# Reviewing a minibinder against adenosylcobinamide kinase/guanylyltransferase

The target is the bifunctional adenosylcobinamide kinase/adenosylcobinamide-phosphate guanylyltransferase from Oscillospiraceae, or possibly one domain of it. The starting binder is an 83-residue miniprotein.

Target sequence: MTLITGPAFQGKLEYSKKHWPESIEKYFDGEDCDYALAKGADVINNYHHLIRRLLDHSIDPVTYTDELIRINPCCVVIMNDIGSGVIPIEKKDRVWREAVGRCGCLIAEHADRVIRVMCGIPTALKGELP

Starting binder: GIDWEEIFEKFKKGKFELSDEEYKEIKKYLEKAGLKGFDFKKIKSPKRKKYILSVLLYKVGKKDLAEELYNENFDSDFELLFN

Folding the sequences together gives this model.
């Protein structure tokens, strides 16, 4: 399991495509993917948006993420850093922030590798860079 | 013509190799789900292969087979993923 995290638009997806190029056609996007099939994907981009969609459909994101880890332990998960800065006014946005944080920690706990990408520069938070 | 029941029985017996025609049909269904270029044949993990087959069986209307294969291998509520 590889977690690629960092702020939006810092080159996370481009970094993933460079190191997992044979998986480019198999990238699921969390904004619009079939979330039943997504648990079998090689790479899931925008996992934080997938979490929002799961919540909107009354699917527990922690349970979904636990299943992803068990079914597909080699998956590359790409997600934004969320949970710093101003607390959202809307309750559903606070619930989403918390879910993203909890799922990110769960993935990182079971991951062989956690990589933070800032300005196109990777930093290994856990494990080694590929 | 794909025989989903034959593929299901192969998977229950631990036989994960399919014919070239079976793989081509599976690729068609995966492409309709947005997975262009996704190659079911290249999946080496039995768990991952069984999971994808379970989803495909559900999508093609073999819900009883999908649930049997899924419940044998996984703990979560499968049907929630399709609601």
């Amino acid at each position: 399991m590889t977690l690629i995290t960092g702020p939006a638009f810092q080159g996370k997806l481009e970094y993933s495509k460079k190191h997992w190029p044979e998986s480019i056609e198999k990238y699921f996007d969390g904004e619009d993917c079939d979330y039943a099939l997504a648990k079998g994907a090689d790479v899931i981009n925008n996992y934080h948006h997938l979490i929002r969609r799961l919540l909107d459909h009354s699917i527990d994101p922690v349970t979904y993420t636990d299943e992803l880890i068990r079914i597909n332990p080699c998956c590359v998960v790409i997600m934004n850093d969320i949970g710093s800065g101003v607390i959202p006014i809307e309750k559903k946005d606070r619930v989403w922030r918390e879910a993203v944080g909890r799922c990110g920690c769960l993935i990182a706990e079971h991951a062989d590798r956690v990589i933070r990408v800032m300005c196109g520069i990777p930093t290994a938070l856990k494990g080694e860079l590929p | 013509g794909i025989d989903w029941e034959e593929i299901f029985e192969k998977f229950k017996k631990g036989k994960f190799e399919l014919s070239d025609e079976e793989y081509k049909e599976i690729k068609k269904y995966l492409e309709k789900a947005g997975l262009k270029g996704f190659d079911f044949k290249k999946i080496k993990s039995p768990k991952r292969k069984k999971y994808i087959l379970s989803v495909l069986l559900y999508k093609v209307g073999k819900k009883d087979l999908a649930e049997e294969l899924y419940n044998e291998n996984f703990d979560s509520d499968f049907e929630l993923l399709f609601n």

The site includes a short helical stretch of the target containing Ala36, Leu37, Lys39 and Gly40, flanked by the acidic Asp34 and Asp42. Beside it lies a helix bearing Tyr64, Glu67, Arg70 and Ile71, while Lys26 and Phe28 mark another edge. The binder meets this surface with its third helix, nearby loops and its C-terminal end.

Every structure and binding change described here is a computational prediction, not an experimental observation. Each design is made from, and compared with, the current lead, which at first is the starting binder.

## 1. Position 52

Basically, aspartate in place of Ile52 leaves predicted binding about where it was. Ile52, in the binder's third helix, rests against the target's Leu37 and Gly40, whereas aspartate finds no lasting partner. The binder's Arg48 also loses its salt bridge to the target's Asp42, but new hydrogen bonds form, including one from the backbone of binder Gly37 to target Lys26. Either these offset the losses or Ile52 contributes little. The current lead keeps isoleucine.

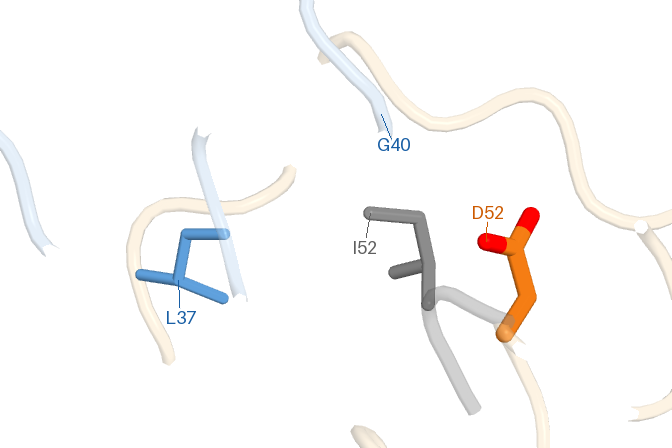
Aspartate in place of Ile52 near target Leu37 and Gly40, with the old side chain gray, the new one orange and target residues blue. These views use one predicted model apiece and draw its polar contacts as dashes; the text goes by what most predictions agree on, which may be fewer bonds.

## 2. Position 55

With phenylalanine in place of Val55, the target is predicted to be engaged far worse than by the current lead. Val55 sits in the third helix against the target's Ala36 and Leu37. The variant cannot be placed reliably on the target, so its contacts are unknown. A likely explanation is that an aromatic ring needs more room than this close approach allows. Valine stays.

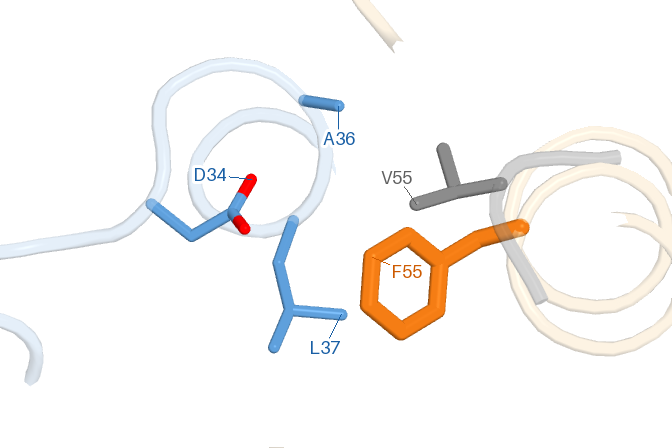
Phenylalanine in place of Val55, with target Asp34, Ala36 and Leu37.

## 3. Position 48

Lysine in place of Arg48 has essentially no predicted effect on binding. From the third helix, arginine hydrogen-bonds to the backbone of target Gly40 and forms a salt bridge with Asp42. Lysine, also long and positively charged, keeps both interactions and adds a hydrogen bond to target Asn72. It seems an adequate stand-in here, but the current lead is unchanged.

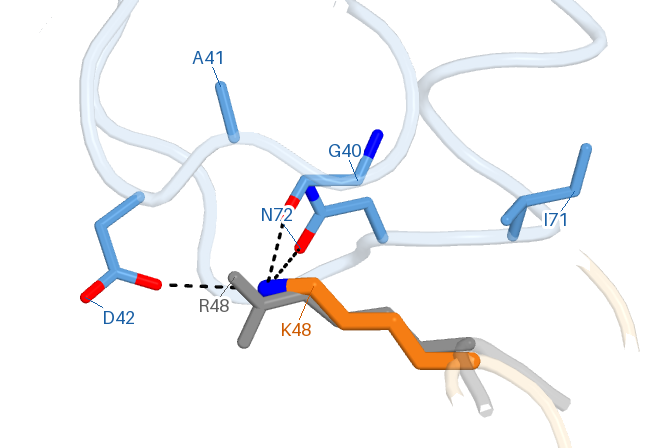
Lysine in place of Arg48, with target Gly40, Asp42 and Asn72.

## 4. Positions 48 and 74

Introducing tyrosine in place of Arg48 and arginine in place of Phe74 sharply lowers predicted affinity. No dependable bound arrangement emerges. Tyrosine cannot supply Arg48's charge pairing with target Asp42, and the loop residue Phe74, which lay against target Ile71, becomes a cation near the target's Lys39 and Arg70. Either change could be harmful, and this design cannot separate them. Neither is kept.

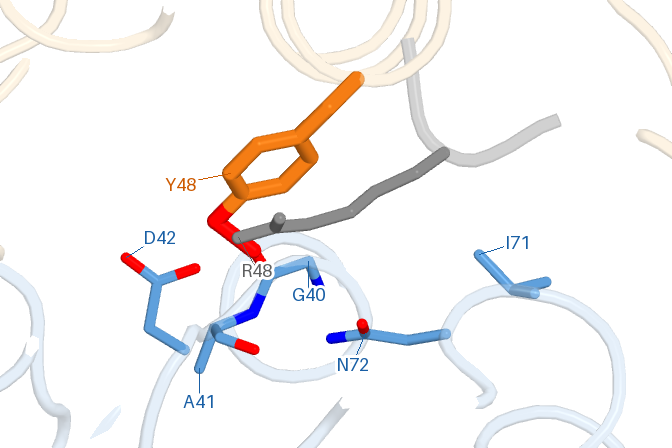
Tyrosine in place of Arg48, with target Gly40, Asp42 and Asn72.

## 5. Positions 47 and 76

With leucine in place of Lys47 and threonine in place of Ser76, the target is predicted to be engaged better than by the current lead. Lys47, in the third helix, only grazes the target's Arg70 and Ile71. Leucine settles against Arg70 and removes a positive charge from its vicinity. In the loop, Thr76 keeps serine's backbone hydrogen bond to target Glu67 and adds a side-chain one.

The backbone of binder Asp75 now bonds to Glu67 too, although this brings their negative charges close, and some third-helix packing against target Ala36 and Gly40 is lost. Both substitutions are chemically plausible contributors, but the gain belongs to the pair. This design becomes the current lead.

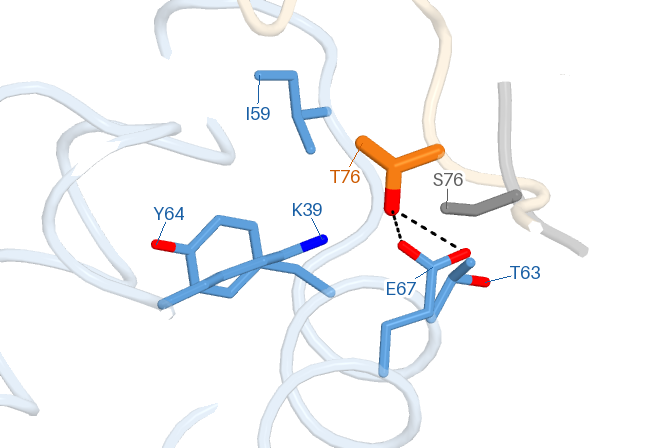
Threonine in place of Ser76, with target Thr63, Tyr64 and Glu67.

## 6. Positions 33 and 47

Basically, serine in place of Ala33 together with methionine in place of Leu47 pushes predicted binding downward. Position 33, in the second helix, only brushes target Leu37 with either side chain. Methionine gives up leucine's packing against target Arg70 and stays at the fringe of Arg70 and Ile71. That loss could explain the result, though serine may also weaken its helix. Both are dropped.

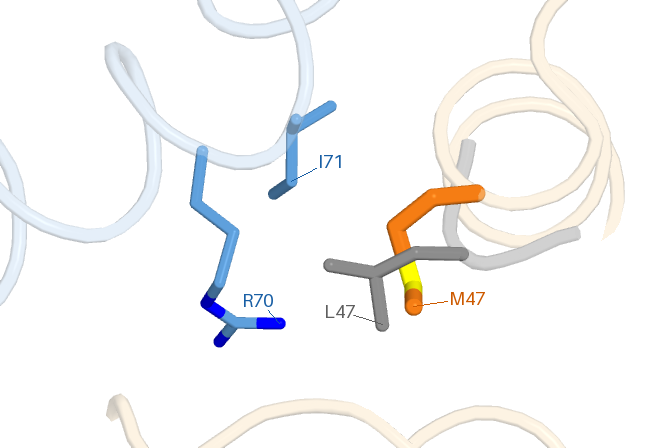
Methionine in place of Leu47, with target Arg70 and Ile71.

## 7. Position 74

Seemingly, the variant with glutamine in place of Phe74 has higher predicted affinity than the current lead. Phenylalanine offered a nonpolar contact with target Ile71. Glutamine instead hydrogen-bonds to target Lys39 and lies along Glu67, suggesting that a neutral amide better suits this spot between opposite charges.

Nearby, binder Leu47 moves from target Arg70 to Ile71, perhaps covering what the ring left exposed. Binder Arg48 comes against target Asn72, while binder Leu80 loses a backbone hydrogen bond to target His57. Gln74 joins Leu47 and Thr76 in the current lead.

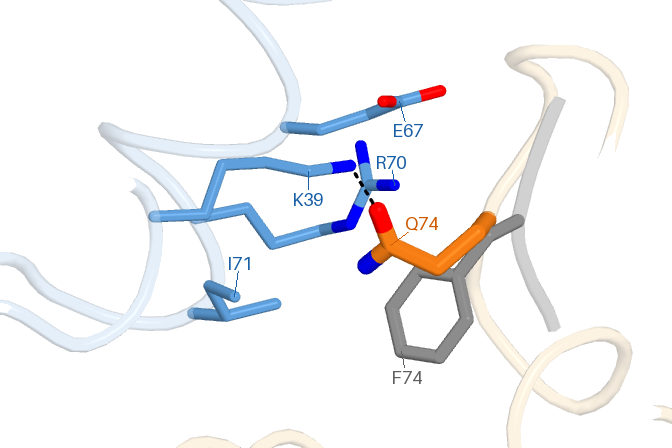
Glutamine in place of Phe74, with target Lys39, Glu67, Arg70 and Ile71.

## 8. Position 73

The predicted effect of tyrosine in place of Asn73 is unfavorable. This loop asparagine makes a backbone hydrogen bond to target Arg70. With tyrosine the bond disappears, and the residue only skims Arg70 and Ile71. The neighboring Gln74 also loses its bond to target Lys39. A side-chain change that removes a backbone bond suggests the loop has been reshaped or displaced. Asparagine stays.

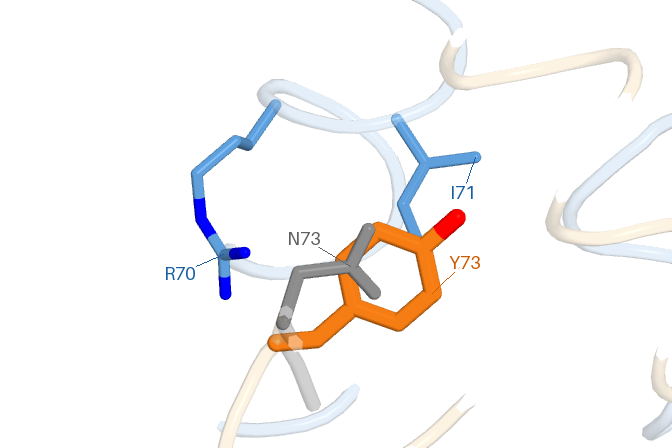
Tyrosine in place of Asn73, with target Arg70 and Ile71.

## 9. Position 55

Introducing phenylalanine in place of Val55 into the current lead greatly decreases predicted affinity. As in design 2, no trustworthy complex results. The changes at binder positions 47, 74 and 76 apparently make no extra room against the target's Ala36 and Leu37, and valine is retained.

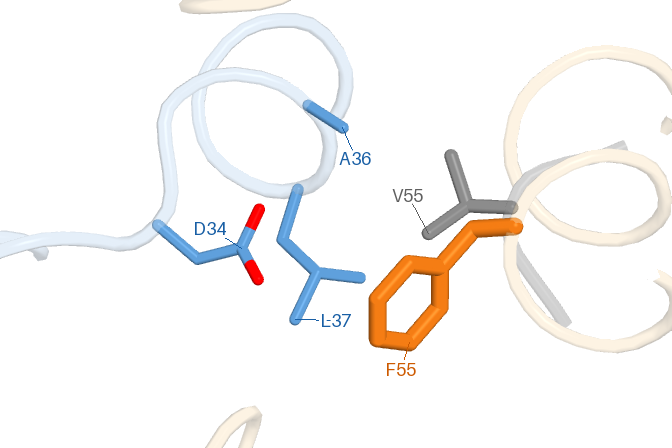
Phenylalanine in place of Val55, overlaid on the current lead's pose, with target Asp34, Ala36 and Leu37.

## 10. Position 51

With lysine in place of Tyr51, modelled binding is far worse than the current lead's. Tyr51 extends from the third helix to hydrogen-bond with the backbone of target Ala36 and nestle against Ala36, Lys39 and Ile71, linking both helical parts of the site. The lysine variant has no reliable placement. It presumably suffers from losing the ring and hydroxyl while bringing a positive charge next to target Lys39. Tyrosine stays.

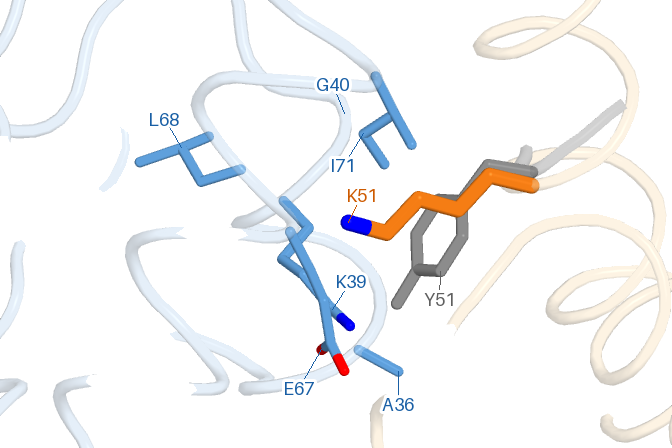
Lysine in place of Tyr51, overlaid on the current lead's pose, with target Ala36, Lys39 and Ile71.

## 11. Position 48

Basically, lysine in place of Arg48 pushes the current lead's predicted binding downward. Arginine here bonds to the target's Gly40 backbone and Asn72 while pairing with Asp42. Lysine keeps the hydrogen bonds but loses the salt bridge, which it retained in design 3. Arginine's broader charged group may be better at reaching these partners together in this setting, so a substitution that is neutral in one background need not be in another. Arg48 remains.

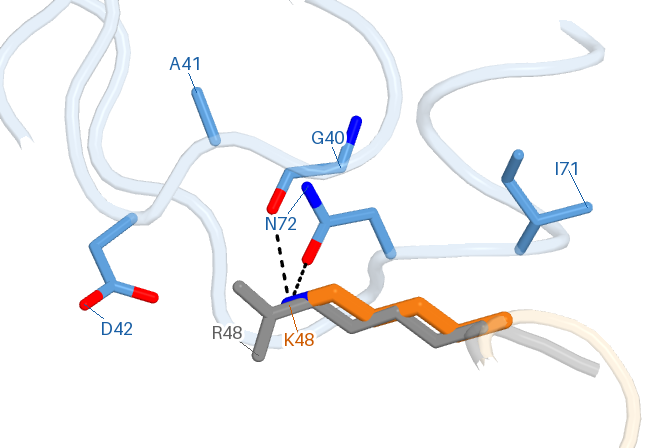
Lysine in place of Arg48, with target Gly40, Asp42 and Asn72.

## 12. Position 74

Seemingly, the variant with arginine in place of Gln74 has lower predicted affinity than the current lead. Glutamine's hydrogen bond to target Lys39 and its contact with Glu67 vanish, and arginine forms nothing lasting, despite the nearby acid. Repulsion from the target's Lys39 and Arg70 is a plausible cause. A new hydrogen bond from binder Tyr70 to target Glu67 does not make up the difference, and glutamine is kept.

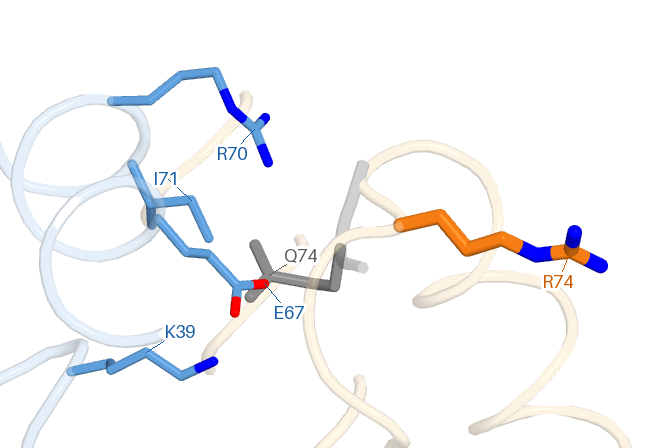
Arginine in place of Gln74, with target Lys39, Glu67 and Arg70.

## 13. Positions 33 and 80

Tyrosine in place of Ala33, combined with lysine in place of Leu80, has an unfavorable predicted effect. Even the large tyrosine makes only glancing contact with target Leu37. Leu80, in the fifth helix, leans on target Ile59; lysine still touches it and adds a hydrogen bond to the backbone of target Ser58. These contacts do not explain the decline, and neither substitution can be singled out. The current lead stands.

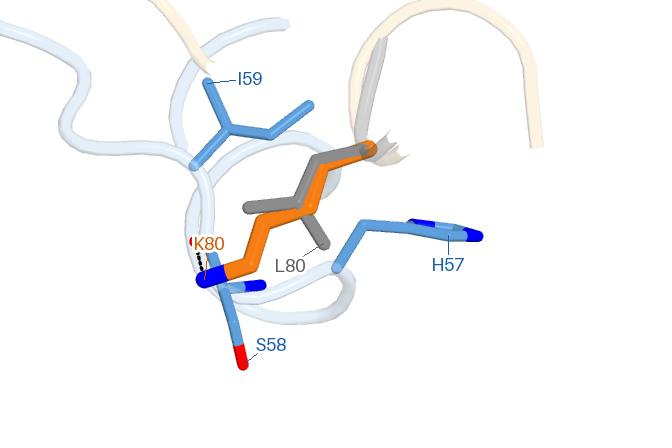
Lysine in place of Leu80, with target His57, Ser58 and Ile59.

## 14. Position 36

Introducing glutamate in place of Lys36 decreases predicted affinity. This binder loop lysine is only marginally in touch with target Lys26. An acid might be expected to pair with that residue, but glutamate makes no stable contact. Elsewhere, binder Arg48 loses its hydrogen bond to target Asn72, and binder Phe38 replaces Leu35 against target Phe28. The effect may therefore be indirect. Lysine stays.

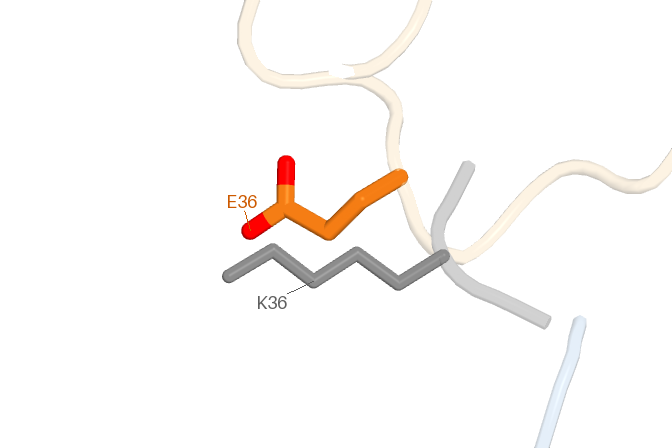
Glutamate in place of the binder's Lys36, with no target residue near enough to be drawn.

## 15. Positions 45 and 55

With asparagine in place of Ser45 and phenylalanine in place of Val55, the target is predicted to be engaged far worse than by the current lead. Ser45 is a loop residue at the margin of target Ile71, and the variant yields no credible complex. Phe55 alone did the same in designs 2 and 9, so it is sufficient to explain the result, leaving the effect of Asn45 unknown. Neither is carried forward.

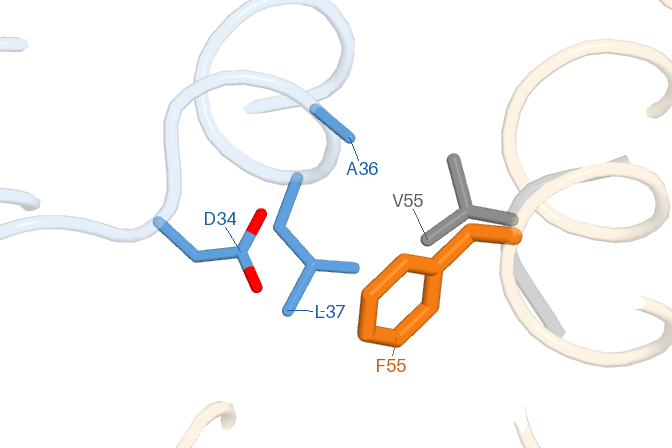
Phenylalanine in place of Val55, overlaid on the current lead's pose, with target Asp34, Ala36 and Leu37.

## 16. Position 51

Basically, isoleucine in place of Tyr51 pushes predicted binding downward. Isoleucine still contacts target Lys39 and Ile71, and reaches Gly40, but loses both the hydrogen bond and the packing with Ala36. The binder shifts: its Leu47 leaves target Ile71, and its Arg48 loses the bond to target Gly40. The milder penalty than with lysine suggests that nonpolar bulk does part of tyrosine's job, while the ring and hydroxyl help fix the binder's position. Tyrosine stays.

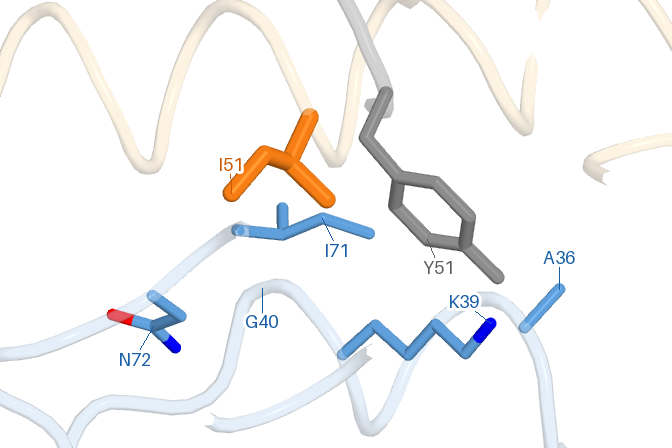
Isoleucine in place of Tyr51, with target Ala36, Lys39, Gly40 and Ile71.

## The resulting binder

The best design overall is design 7, with leucine in place of Lys47, glutamine in place of Phe74 and threonine in place of Ser76. Its predicted binding is far better than the starting binder's, and its interface is modelled with confidence.

Final binder: GIDWEEIFEKFKKGKFELSDEEYKEIKKYLEKAGLKGFDFKKIKSPLRKKYILSVLLYKVGKKDLAEELYNENQDTDFELLFN

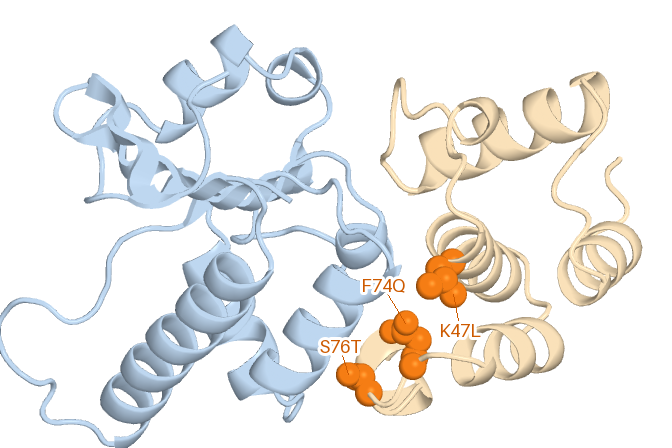
The whole final complex, with the target pale blue, the binder pale orange and side chains that differ from the start as orange spheres.

## What the predictions favor

The predictions favor a third helix that fits closely over the target's Ala36 to Gly40. On the binder, that means tyrosine at 51 to reach the Ala36 backbone, a compact nonpolar residue such as valine at 55, and arginine at 48 to engage target Gly40, Asp42 and Asn72. Position 52 is more forgiving, at least of aspartate in the starting background.

Along the target's Glu67 to Ile71, they favor asparagine at binder position 73 and glutamine at 74, the latter bonding to target Lys39. Leucine at 47 and threonine at 76 are favored as a pair. Binder Leu35 against target Phe28 and Leu37, Lys59 paired with target Asp34, and Leu81 and Phe82 against target Ala36 complete the interface, though none was varied.

The changes to avoid are an aromatic ring at 55, lysine or isoleucine at 51, arginine at 74, tyrosine at 73 and glutamate at 36. Lysine at 48 also costs predicted affinity once the other favored residues are in place.